# Minibinder variants against LmbU

The target was LmbU from Streptomyces.

Target sequence: MVDSSSWCLGDWLVYGQEEFSDRYLRAIEACGLDYQTLRNYAWVARKFELSRRRETLSFQHHAEVSSLPPCEQDKWLDLADEFNWSRNELRRNIRSHRQRDGKSEPPEDCLPKLSAPAERVQRWRKAAELSGDKFEQWVLRALDEAALASLPG

Starting binder sequence: SVEELLEEARRKMRELNFGEREQGMIIGFLRLIAPVFGLSEEQQKRAVRGVISFLDEEIAKARAAQ

This is the structural model for those sequences.
């Protein structure tokens, strides 16, 4: 119930900022609540369109990952949902993962979303199947091979 | 009461020629902050009174400009 109100507040603030004049925002500020807190509600609502909001997780879970790239947001929310993490547990796990970057585990980054004609993608998927790989693993191997061929040494 | 203060705010917004949708958005915001932030009735009244004070200042400015 409180989480529905949090999303509603964020959505209302986003809509109001886009539709109304400066006097609307000044009236909102006059209520005496911390304006940076209100901006955070609008920020989180902007980051998560309705289809990406996890009903099983709180508004605050979404706030914890809101600054991350969308693919990382989804990964962390999936984990929090799977392991039934509180917002604080989610935060601790994100911090712990970042600290592992100094312990020999390489950082991860997200590949951009790519589009190609369906018949080309179907050929790639078939090639991965014939090699016995999951498609994603096949793509990464192909990129590694191309990079090796292109890079000096 | 909170409802009496909200009606006062809406009346002042009409005097300032706020659009009906804009009025509704401000009133809706003032209702939503209570459950979101766990405000007591008195805290919510203070928030509404702050908005009323702003509206009174704007009314005074508008009258002075005439």
């Amino acid at each position: 119930m409180v989480d529905s109100s949090s999303w509603c507040l964020g959505d209302w603030l986003v809509y109001g900022q886009e539709e109304f004049s400066d006097r609307y925002l000044r009236a909102i500020e006059a209520c005496g609540l911390d304006y940076q807190t209100l901006r955070n509600y609008a920020w989180v609502a902007r980051k998560f369109e309705l289809s990406r909001r996890r009903e099983t997780l709180s508004f605050q879970h979404h706030a914890e990952v809101s600054s991350l790239p969308p693919c990382e947001q989804d990964k962390w929310l999936d984990l929090a949902d799977e392991f039934n993490w509180s917002r604080n547990e989610l935060r601790r796990n994100i911090r712990s993962h970042r600290q592992r970057d100094g312990k020999s585990e390489p950082p991860e980054d997200c590949l951009p979303k790519l589009s190609a004609p369906a018949e080309r993608v179907q050929r790639w998927r078939k090639a991965a199947e014939l090699s016995g790989d999951k498609f994603e693993q096949w793509v990464l191997r192909a990129l590694d091979e191309a990079a090796l061929a292109s890079l000096p040494g | 009461s909170v409802e009496e203060l909200l009606e006062e705010a809406r009346r002042k917004m009409r005097e300032l020629n706020f659009g009906e949708r804009e009025q509704g958005m401000i009133i809706g915001f003032l209702r939503l902050i209570a459950p979101v932030f766990g405000l007591s009735e008195e805290q919510q009244k203070r928030a509404v009174r702050g908005v009323i004070s702003f509206l009174d200042e704007e009314i005074a400015k508008a009258r002075a400009a005439q």

All structures and binding outcomes here came from computation, not measurement.

## 1. Binder positions 22, 33, 54 and 58

With phenylalanine in place of Glu22, asparagine in place of Ile33, valine in place of Phe54 and aspartate in place of Glu58, predicted binding weakened sharply. No reliable complex emerged. In the starting design, which remained the reference, Glu22 and Glu58 formed salt bridges with the target's Arg23 and Arg26, while Ile33 and Phe54 made nonpolar contacts. Both kinds of interaction were probably disturbed.

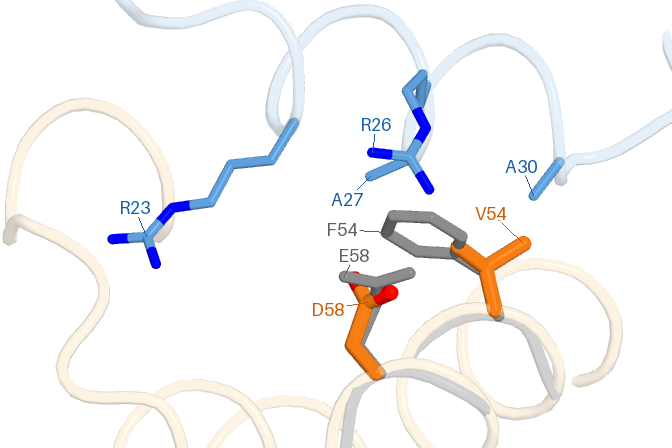
Valine at binder position 54 and aspartate at 58, laid onto the earlier design's pose near target Arg23, Arg26, Ala27 and Ala30, with old side chains gray, new ones orange and target residues blue. In every panel, a dashed line is a polar contact in that particular model; the description keeps to bonds found in a majority of the models.

## 2. Binder position 51

The variant with isoleucine in place of Val51 was predicted to bind about as strongly as the reference. The larger helix 3 side chain kept the target's Ala27 and Cys31 and reached Ala30, but small gains and losses elsewhere left no clear benefit. Valine stayed.

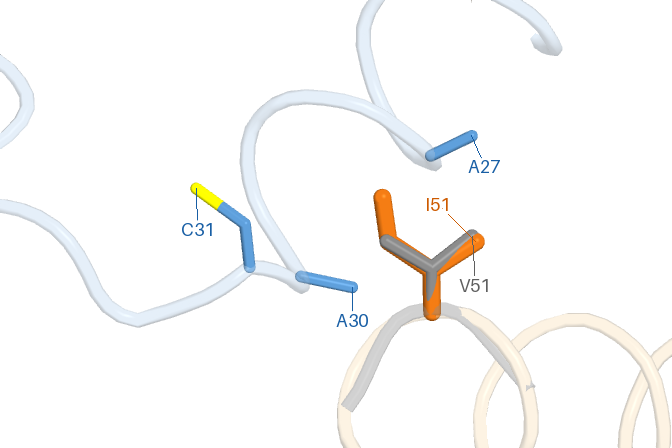
Isoleucine at binder position 51, with target Ala27, Ala30 and Cys31.

## 3. Binder position 36

Following substitution of glutamate in place of Val36, the binder was expected to bind more weakly. Valine in helix 2 had rested against the target's Ser5, Ser6, Leu9 and Tyr41, whereas glutamate met only Ser5. Its new hydrogen bond there apparently could not repay the lost nonpolar contact, and the mutation was dropped.

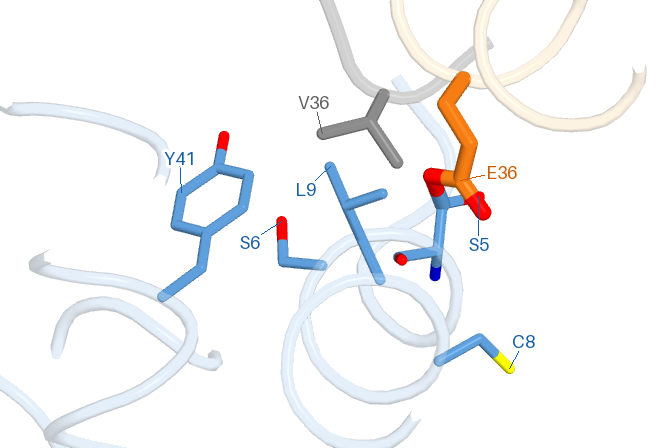
Glutamate at binder position 36, with target Ser5, Ser6, Leu9 and Tyr41.

## 4. Binder position 6

Predicted affinity with serine in place of Leu6 improved over the reference. Neither side chain at this helix 1 position touched the target consistently. The binder's Ile33 gained the target's Leu9, but that had also happened in variant 2, so the contacts did not explain the improvement. This variant became the reference.

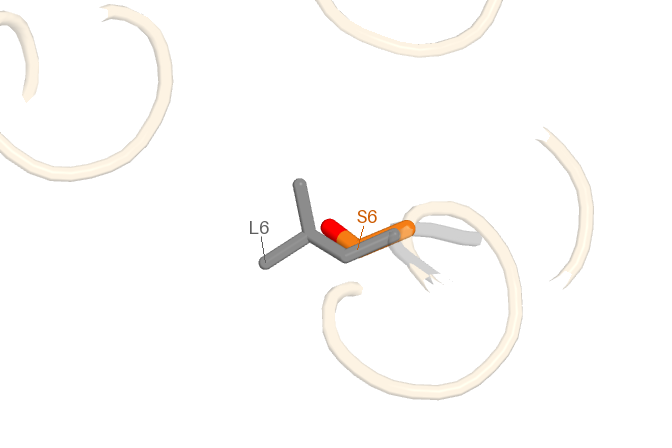
Serine at binder position 6, with no target residue close enough to draw.

## 5. Binder positions 18, 25, 29 and 58

With tyrosine in place of Phe18, leucine in place of Met25, methionine in place of Phe29 and glutamine in place of Glu58, modelled binding fell steeply. The binder could not be placed with confidence. Met25 had lain among the target's Trp12, Tyr15, Phe20 and Tyr24, and Phe29 against its Leu9, Leu13, Ile28, Cys31 and Leu38. Reshaping this hydrophobic center was a plausible cause, though not an isolated one. The reference stood.

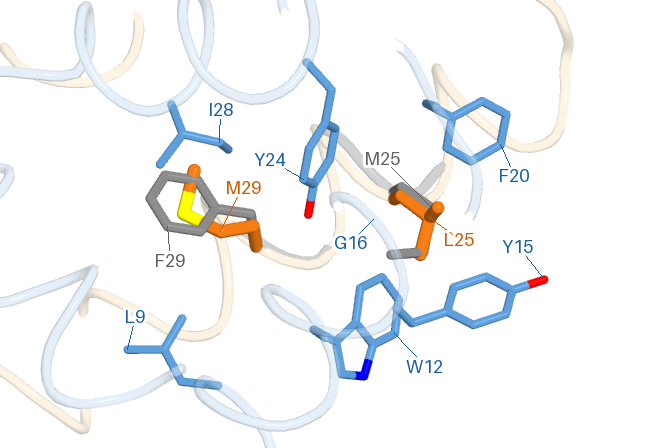
Leucine at binder position 25 and methionine at 29, with target Leu9, Trp12, Tyr15, Phe20, Tyr24 and Ile28.

## 6. Binder positions 18, 25, 29 and 61

The variant with valine in place of Phe18, leucine in place of Met25, leucine in place of Phe29 and asparagine in place of Lys61 was predicted to bind far less strongly. Val18 and Leu25 preserved their predecessors' contacts, and Asn61 removed a positive charge near the target's Arg26. Leu29, however, lost the target's Leu9, Cys31 and Leu38, suggesting that it underfilled the site. None of the mutations was kept.

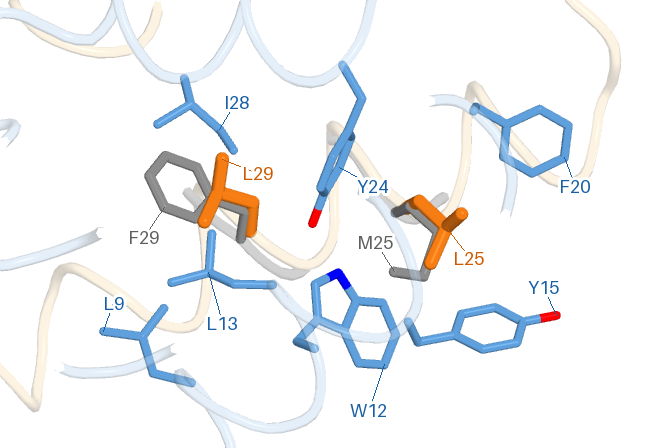
Leucines at binder positions 25 and 29, with target Leu9, Trp12, Leu13, Tyr24 and Ile28.

## 7. Binder positions 18, 22, 25 and 51

Given tryptophan in place of Phe18, glutamine in place of Glu22, arginine in place of Met25 and leucine in place of Val51, the binder was expected to bind much more weakly. Neutral Gln22 lost the salt bridge to the target's Arg23. Arg25 hydrogen-bonded to the target's Tyr15 but lost Phe20 and put a charge among aromatic rings. Either change could have contributed, and the variant was set aside.

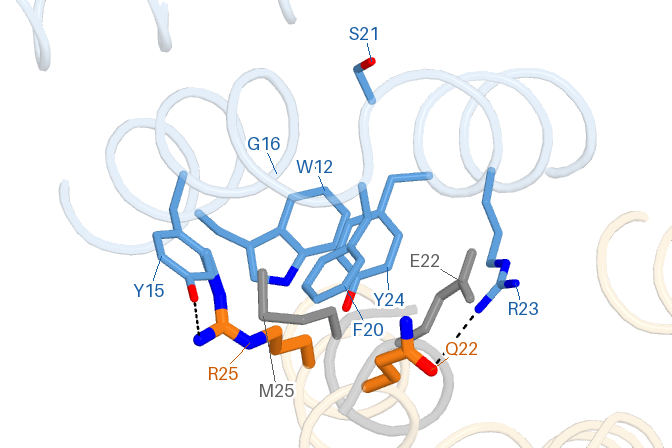
Arginine at binder position 25 and glutamine at 22, with target Trp12, Tyr15, Phe20, Arg23 and Tyr24.

## 8. Binder positions 18, 25, 29 and 47

Computed affinity with tyrosine in place of Phe18, valine in place of Met25, tyrosine in place of Phe29 and tryptophan in place of Ala47 dropped far below the reference. No dependable binding mode was found. Valine may have been too short, the Tyr29 hydroxyl ill-suited to nonpolar surroundings, or tryptophan too bulky where alanine had met the target's Cys31. The reference was unchanged.

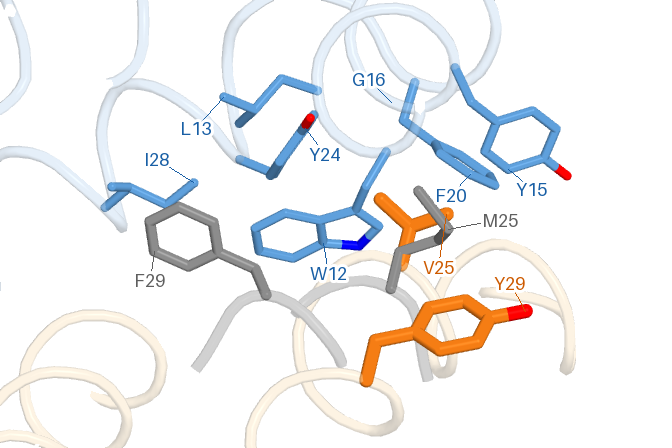
Valine at binder position 25 and tyrosine at 29, with target Trp12, Leu13, Tyr15, Tyr24 and Ile28.

## 9. Binder position 25

With phenylalanine in place of Met25, predicted binding weakened. The ring kept the target's Trp12, Tyr15 and Phe20, and the backbone hydrogen bond to Trp12 survived, but contact with Tyr24 disappeared. In this sequence the rigid ring seemed to fit less fully than flexible methionine, which was retained.

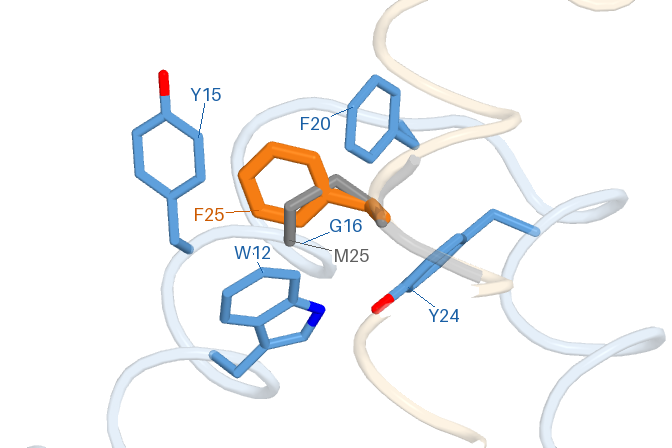
Phenylalanine at binder position 25, with target Trp12, Tyr15, Phe20 and Tyr24.

## 10. Binder positions 22, 26, 29 and 33

The variant with valine in place of Glu22, tyrosine in place of Ile26, leucine in place of Phe29 and leucine in place of Ile33 was predicted to bind far less strongly. Its placement was too uncertain to read contacts. The mutations removed the acid paired with the target's Arg23, added bulk beside its Tyr24 and shrank the binder's position 29. Their effects could not be separated, and all were discarded.

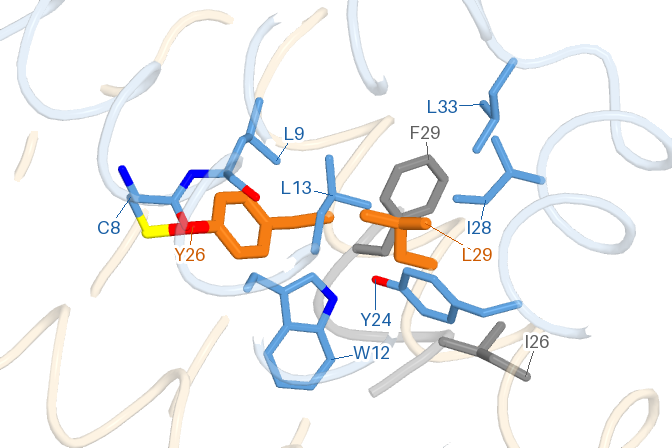
Leucine at binder position 29 and tyrosine at 26, with target Leu9, Leu13, Tyr24, Ile28 and Leu33.

## 11. Binder positions 26, 33, 36 and 50

After receiving valine in place of Ile26, tryptophan in place of Ile33, phenylalanine in place of Val36 and aspartate in place of Gly50, the binder was expected to bind much more weakly. No trustworthy complex resulted. Ile33 and Val36 had both contacted the target's Leu9, where large rings may have crowded each other, and aspartate added a charge where glycine had grazed the target's Ala30. The reference held.

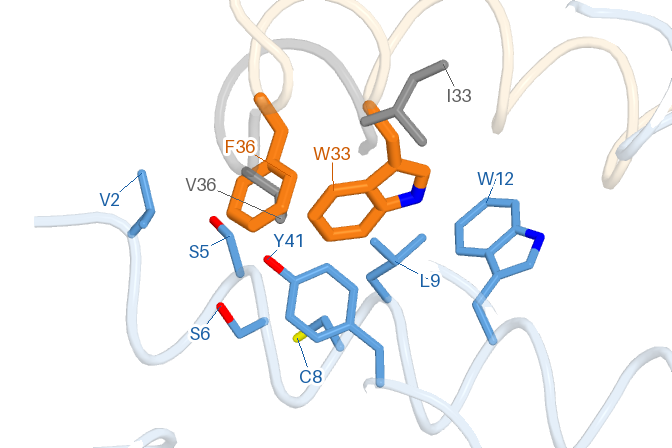
Phenylalanine at binder position 36 and tryptophan at 33, with target Ser5, Leu9, Trp12 and Tyr41.

## 12. Binder positions 25, 32, 36 and 37

Predicted affinity with phenylalanine in place of Met25, methionine in place of Leu32, tyrosine in place of Val36 and isoleucine in place of Phe37 declined sharply. The modelled arrangement was unreliable. Leu32, Val36 and Phe37 had together surrounded the target's Leu9, with Phe37 also reaching its Leu33, Thr37, Leu38 and Tyr41. Changing them together may have spoiled that fit, and nothing was carried forward.

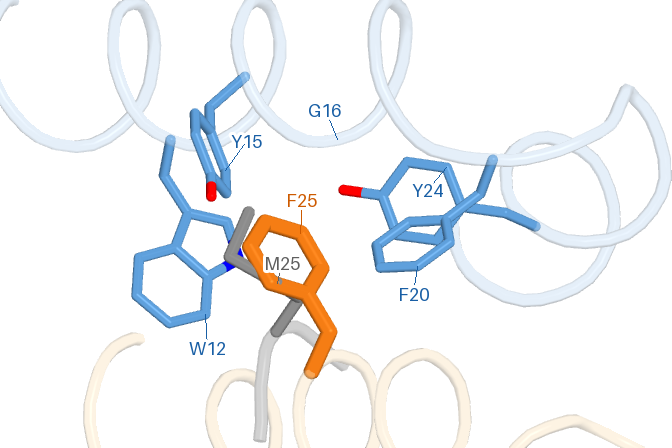
Phenylalanine at binder position 25, with target Trp12, Tyr15, Phe20 and Tyr24.

## 13. Binder position 18

With alanine in place of Phe18, computed binding weakened. This loop residue had lain against the target's Arg23, which alanine only brushed, and the binder's Leu16 lost its backbone hydrogen bond to the same arginine. The ring probably helped hold Arg23 in position, and it was kept.

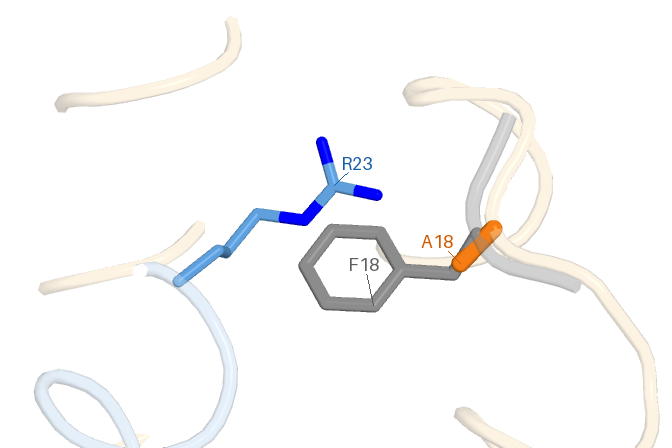
Alanine at binder position 18, with target Arg23.

## 14. Binder positions 25, 31, 34 and 61

The variant with phenylalanine in place of Met25, tyrosine in place of Arg31, proline in place of Ala34 and alanine in place of Lys61 was predicted to bind more strongly than the reference. Phe25 now kept all of methionine's partners, including the target's Tyr24, and added Leu13 and Gly16. Ala61 removed a likely repulsion from the target's Arg26, while Tyr31 and Pro34 made no lasting target contact.

Because Phe25 alone had fared worse in variant 9, the accompanying mutations may have helped seat the ring, but none could be credited individually. This variant became the reference.

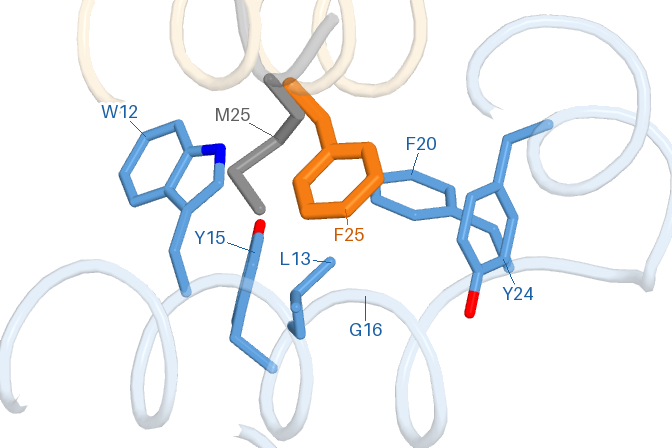
Phenylalanine at binder position 25, with target Trp12, Leu13, Tyr15, Gly16, Phe20 and Tyr24.

## 15. Binder position 21

Following substitution of methionine in place of Arg21, the binder was expected to bind much more weakly. Arginine in helix 2 had formed a hydrogen bond with the target's Tyr15 and a salt bridge with its Glu19. Methionine lay against the target's Tyr15 and Phe20 but offered neither polar interaction, which likely explained the loss. Arginine stayed.

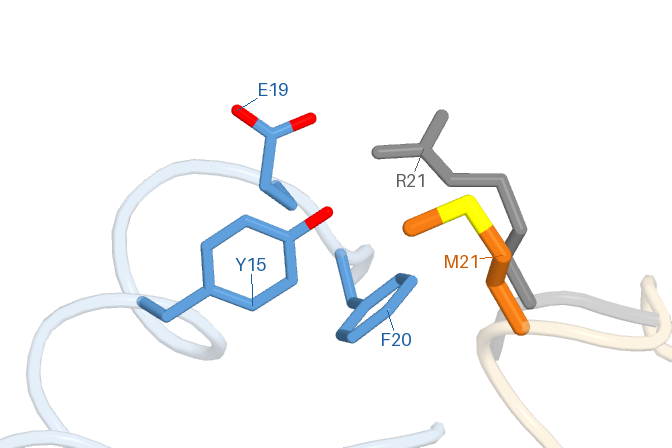
Methionine at binder position 21, with target Tyr15, Glu19 and Phe20.

## 16. Binder positions 16, 29, 50 and 58

Modelled affinity with aspartate in place of Leu16, methionine in place of Phe29, valine in place of Gly50 and lysine in place of Glu58 fell far below the reference. The binder shifted on the target. Met29 left phenylalanine's hydrophobic site for the target's Trp12 and Ala27, Val50 met Ala27, and the salt bridges to the target's Arg23 and Arg26 disappeared. No single cause stood out, and the variant was dropped.

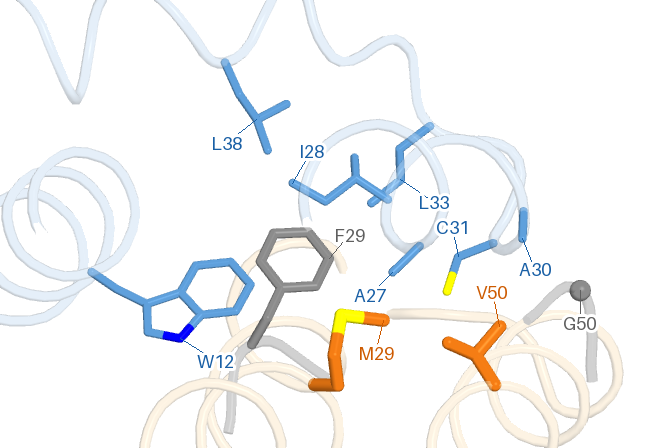
Methionine at binder position 29 and valine at 50, with target Trp12, Ala27, Ile28, Ala30, Cys31 and Leu38.

## 17. Binder position 22

With aspartate in place of Glu22, predicted binding weakened greatly. The binder no longer had a well-defined position. Glutamate had lain against the target's Phe20 while pairing with its Arg23. Aspartate kept the charge but was a methylene shorter, suggesting that reach mattered, although its lower helix propensity could also have contributed. Glutamate was retained.

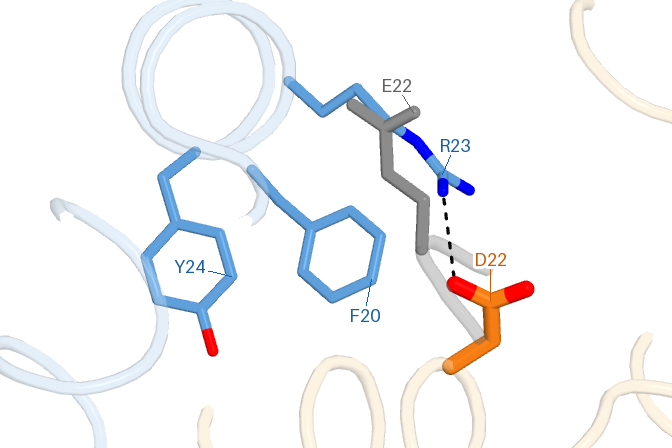
Aspartate at binder position 22, with target Phe20, Arg23 and Tyr24.

## 18. Binder position 16

The variant with phenylalanine in place of Leu16 was predicted to bind far less strongly. Both side chains at this helix 1 position only skimmed the target's Arg23, so the contacts gave no explanation. Leucine remained.

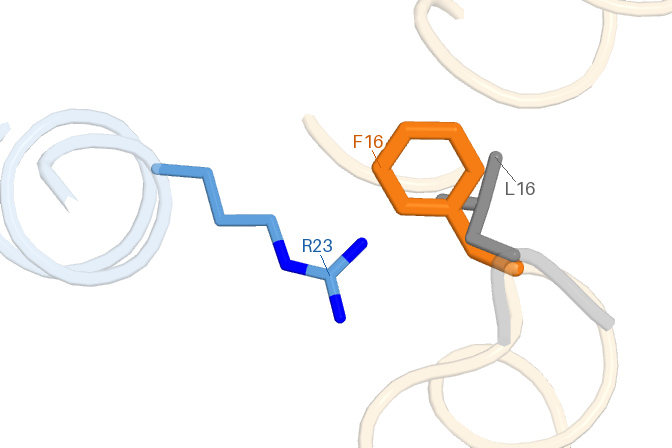
Phenylalanine at binder position 16, with target Arg23.

## 19. Binder position 58

Given glutamine in place of Glu58, the binder was expected to bind about as strongly as before. The helix 3 salt bridge to the target's Arg26 gave way to a glancing contact, suggesting that this ion pair contributed little here. The reference was kept.

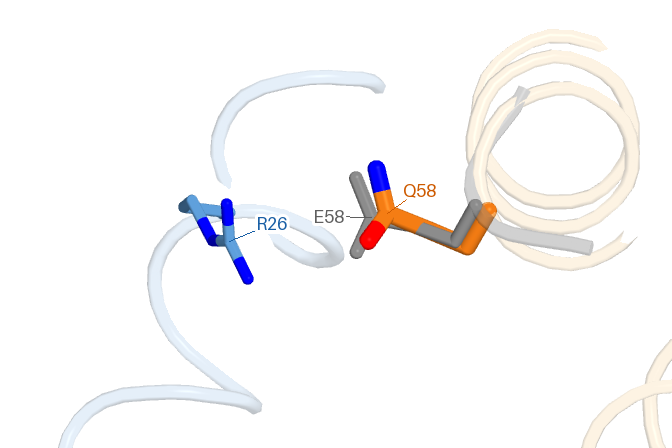
Glutamine at binder position 58, with target Arg26.

## The best design and what the predictions favored

Variant 14 was best overall, with a confidently modelled interface and far stronger predicted binding than the starting design. It carried Ser6, Phe25, Tyr31, Pro34 and Ala61.

Final binder sequence: SVEELSEEARRKMRELNFGEREQGFIIGFLYLIPPVFGLSEEQQKRAVRGVISFLDEEIAAARAAQ

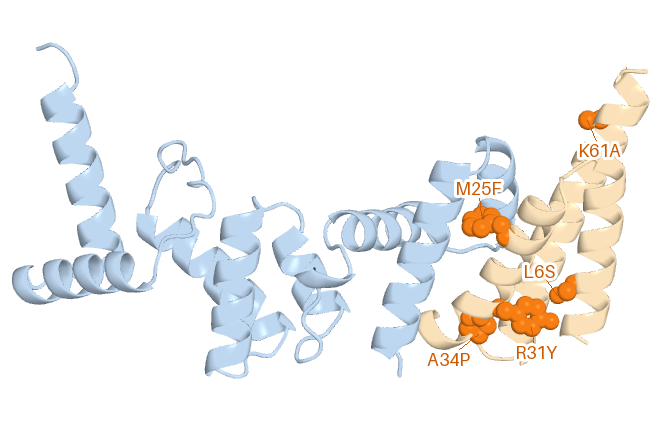
The whole final complex, with the target pale blue, the binder pale orange and side chains that differ from the start as orange spheres.

The predictions favored a hydrophobic face on binder helix 2. Phe29 covered the target's Leu9, Leu13, Ile28, Cys31 and Leu38, with Leu32, Ile33, Val36 and Phe37 also gathered around Leu9. Every variant replacing Phe29 fared far worse, though always with other mutations present. Position 25 suited methionine among the target's aromatic rings, or phenylalanine when accompanied by Tyr31, Pro34 and Ala61. In helix 3, nonpolar Ala47, Val51 and Phe54 covered the target's Ala27, Ala30 and Cys31.

Beside this face, the predictions favored arginine at binder position 21 for the target's Tyr15 and Glu19, and glutamate at 22 and phenylalanine at 18 for its Arg23. They tolerated isoleucine at 51 and glutamine at 58. They argued against shortening the acid at 22, removing the charge at 21, trimming 18 to alanine, enlarging 16 to phenylalanine, or putting an acid at 36.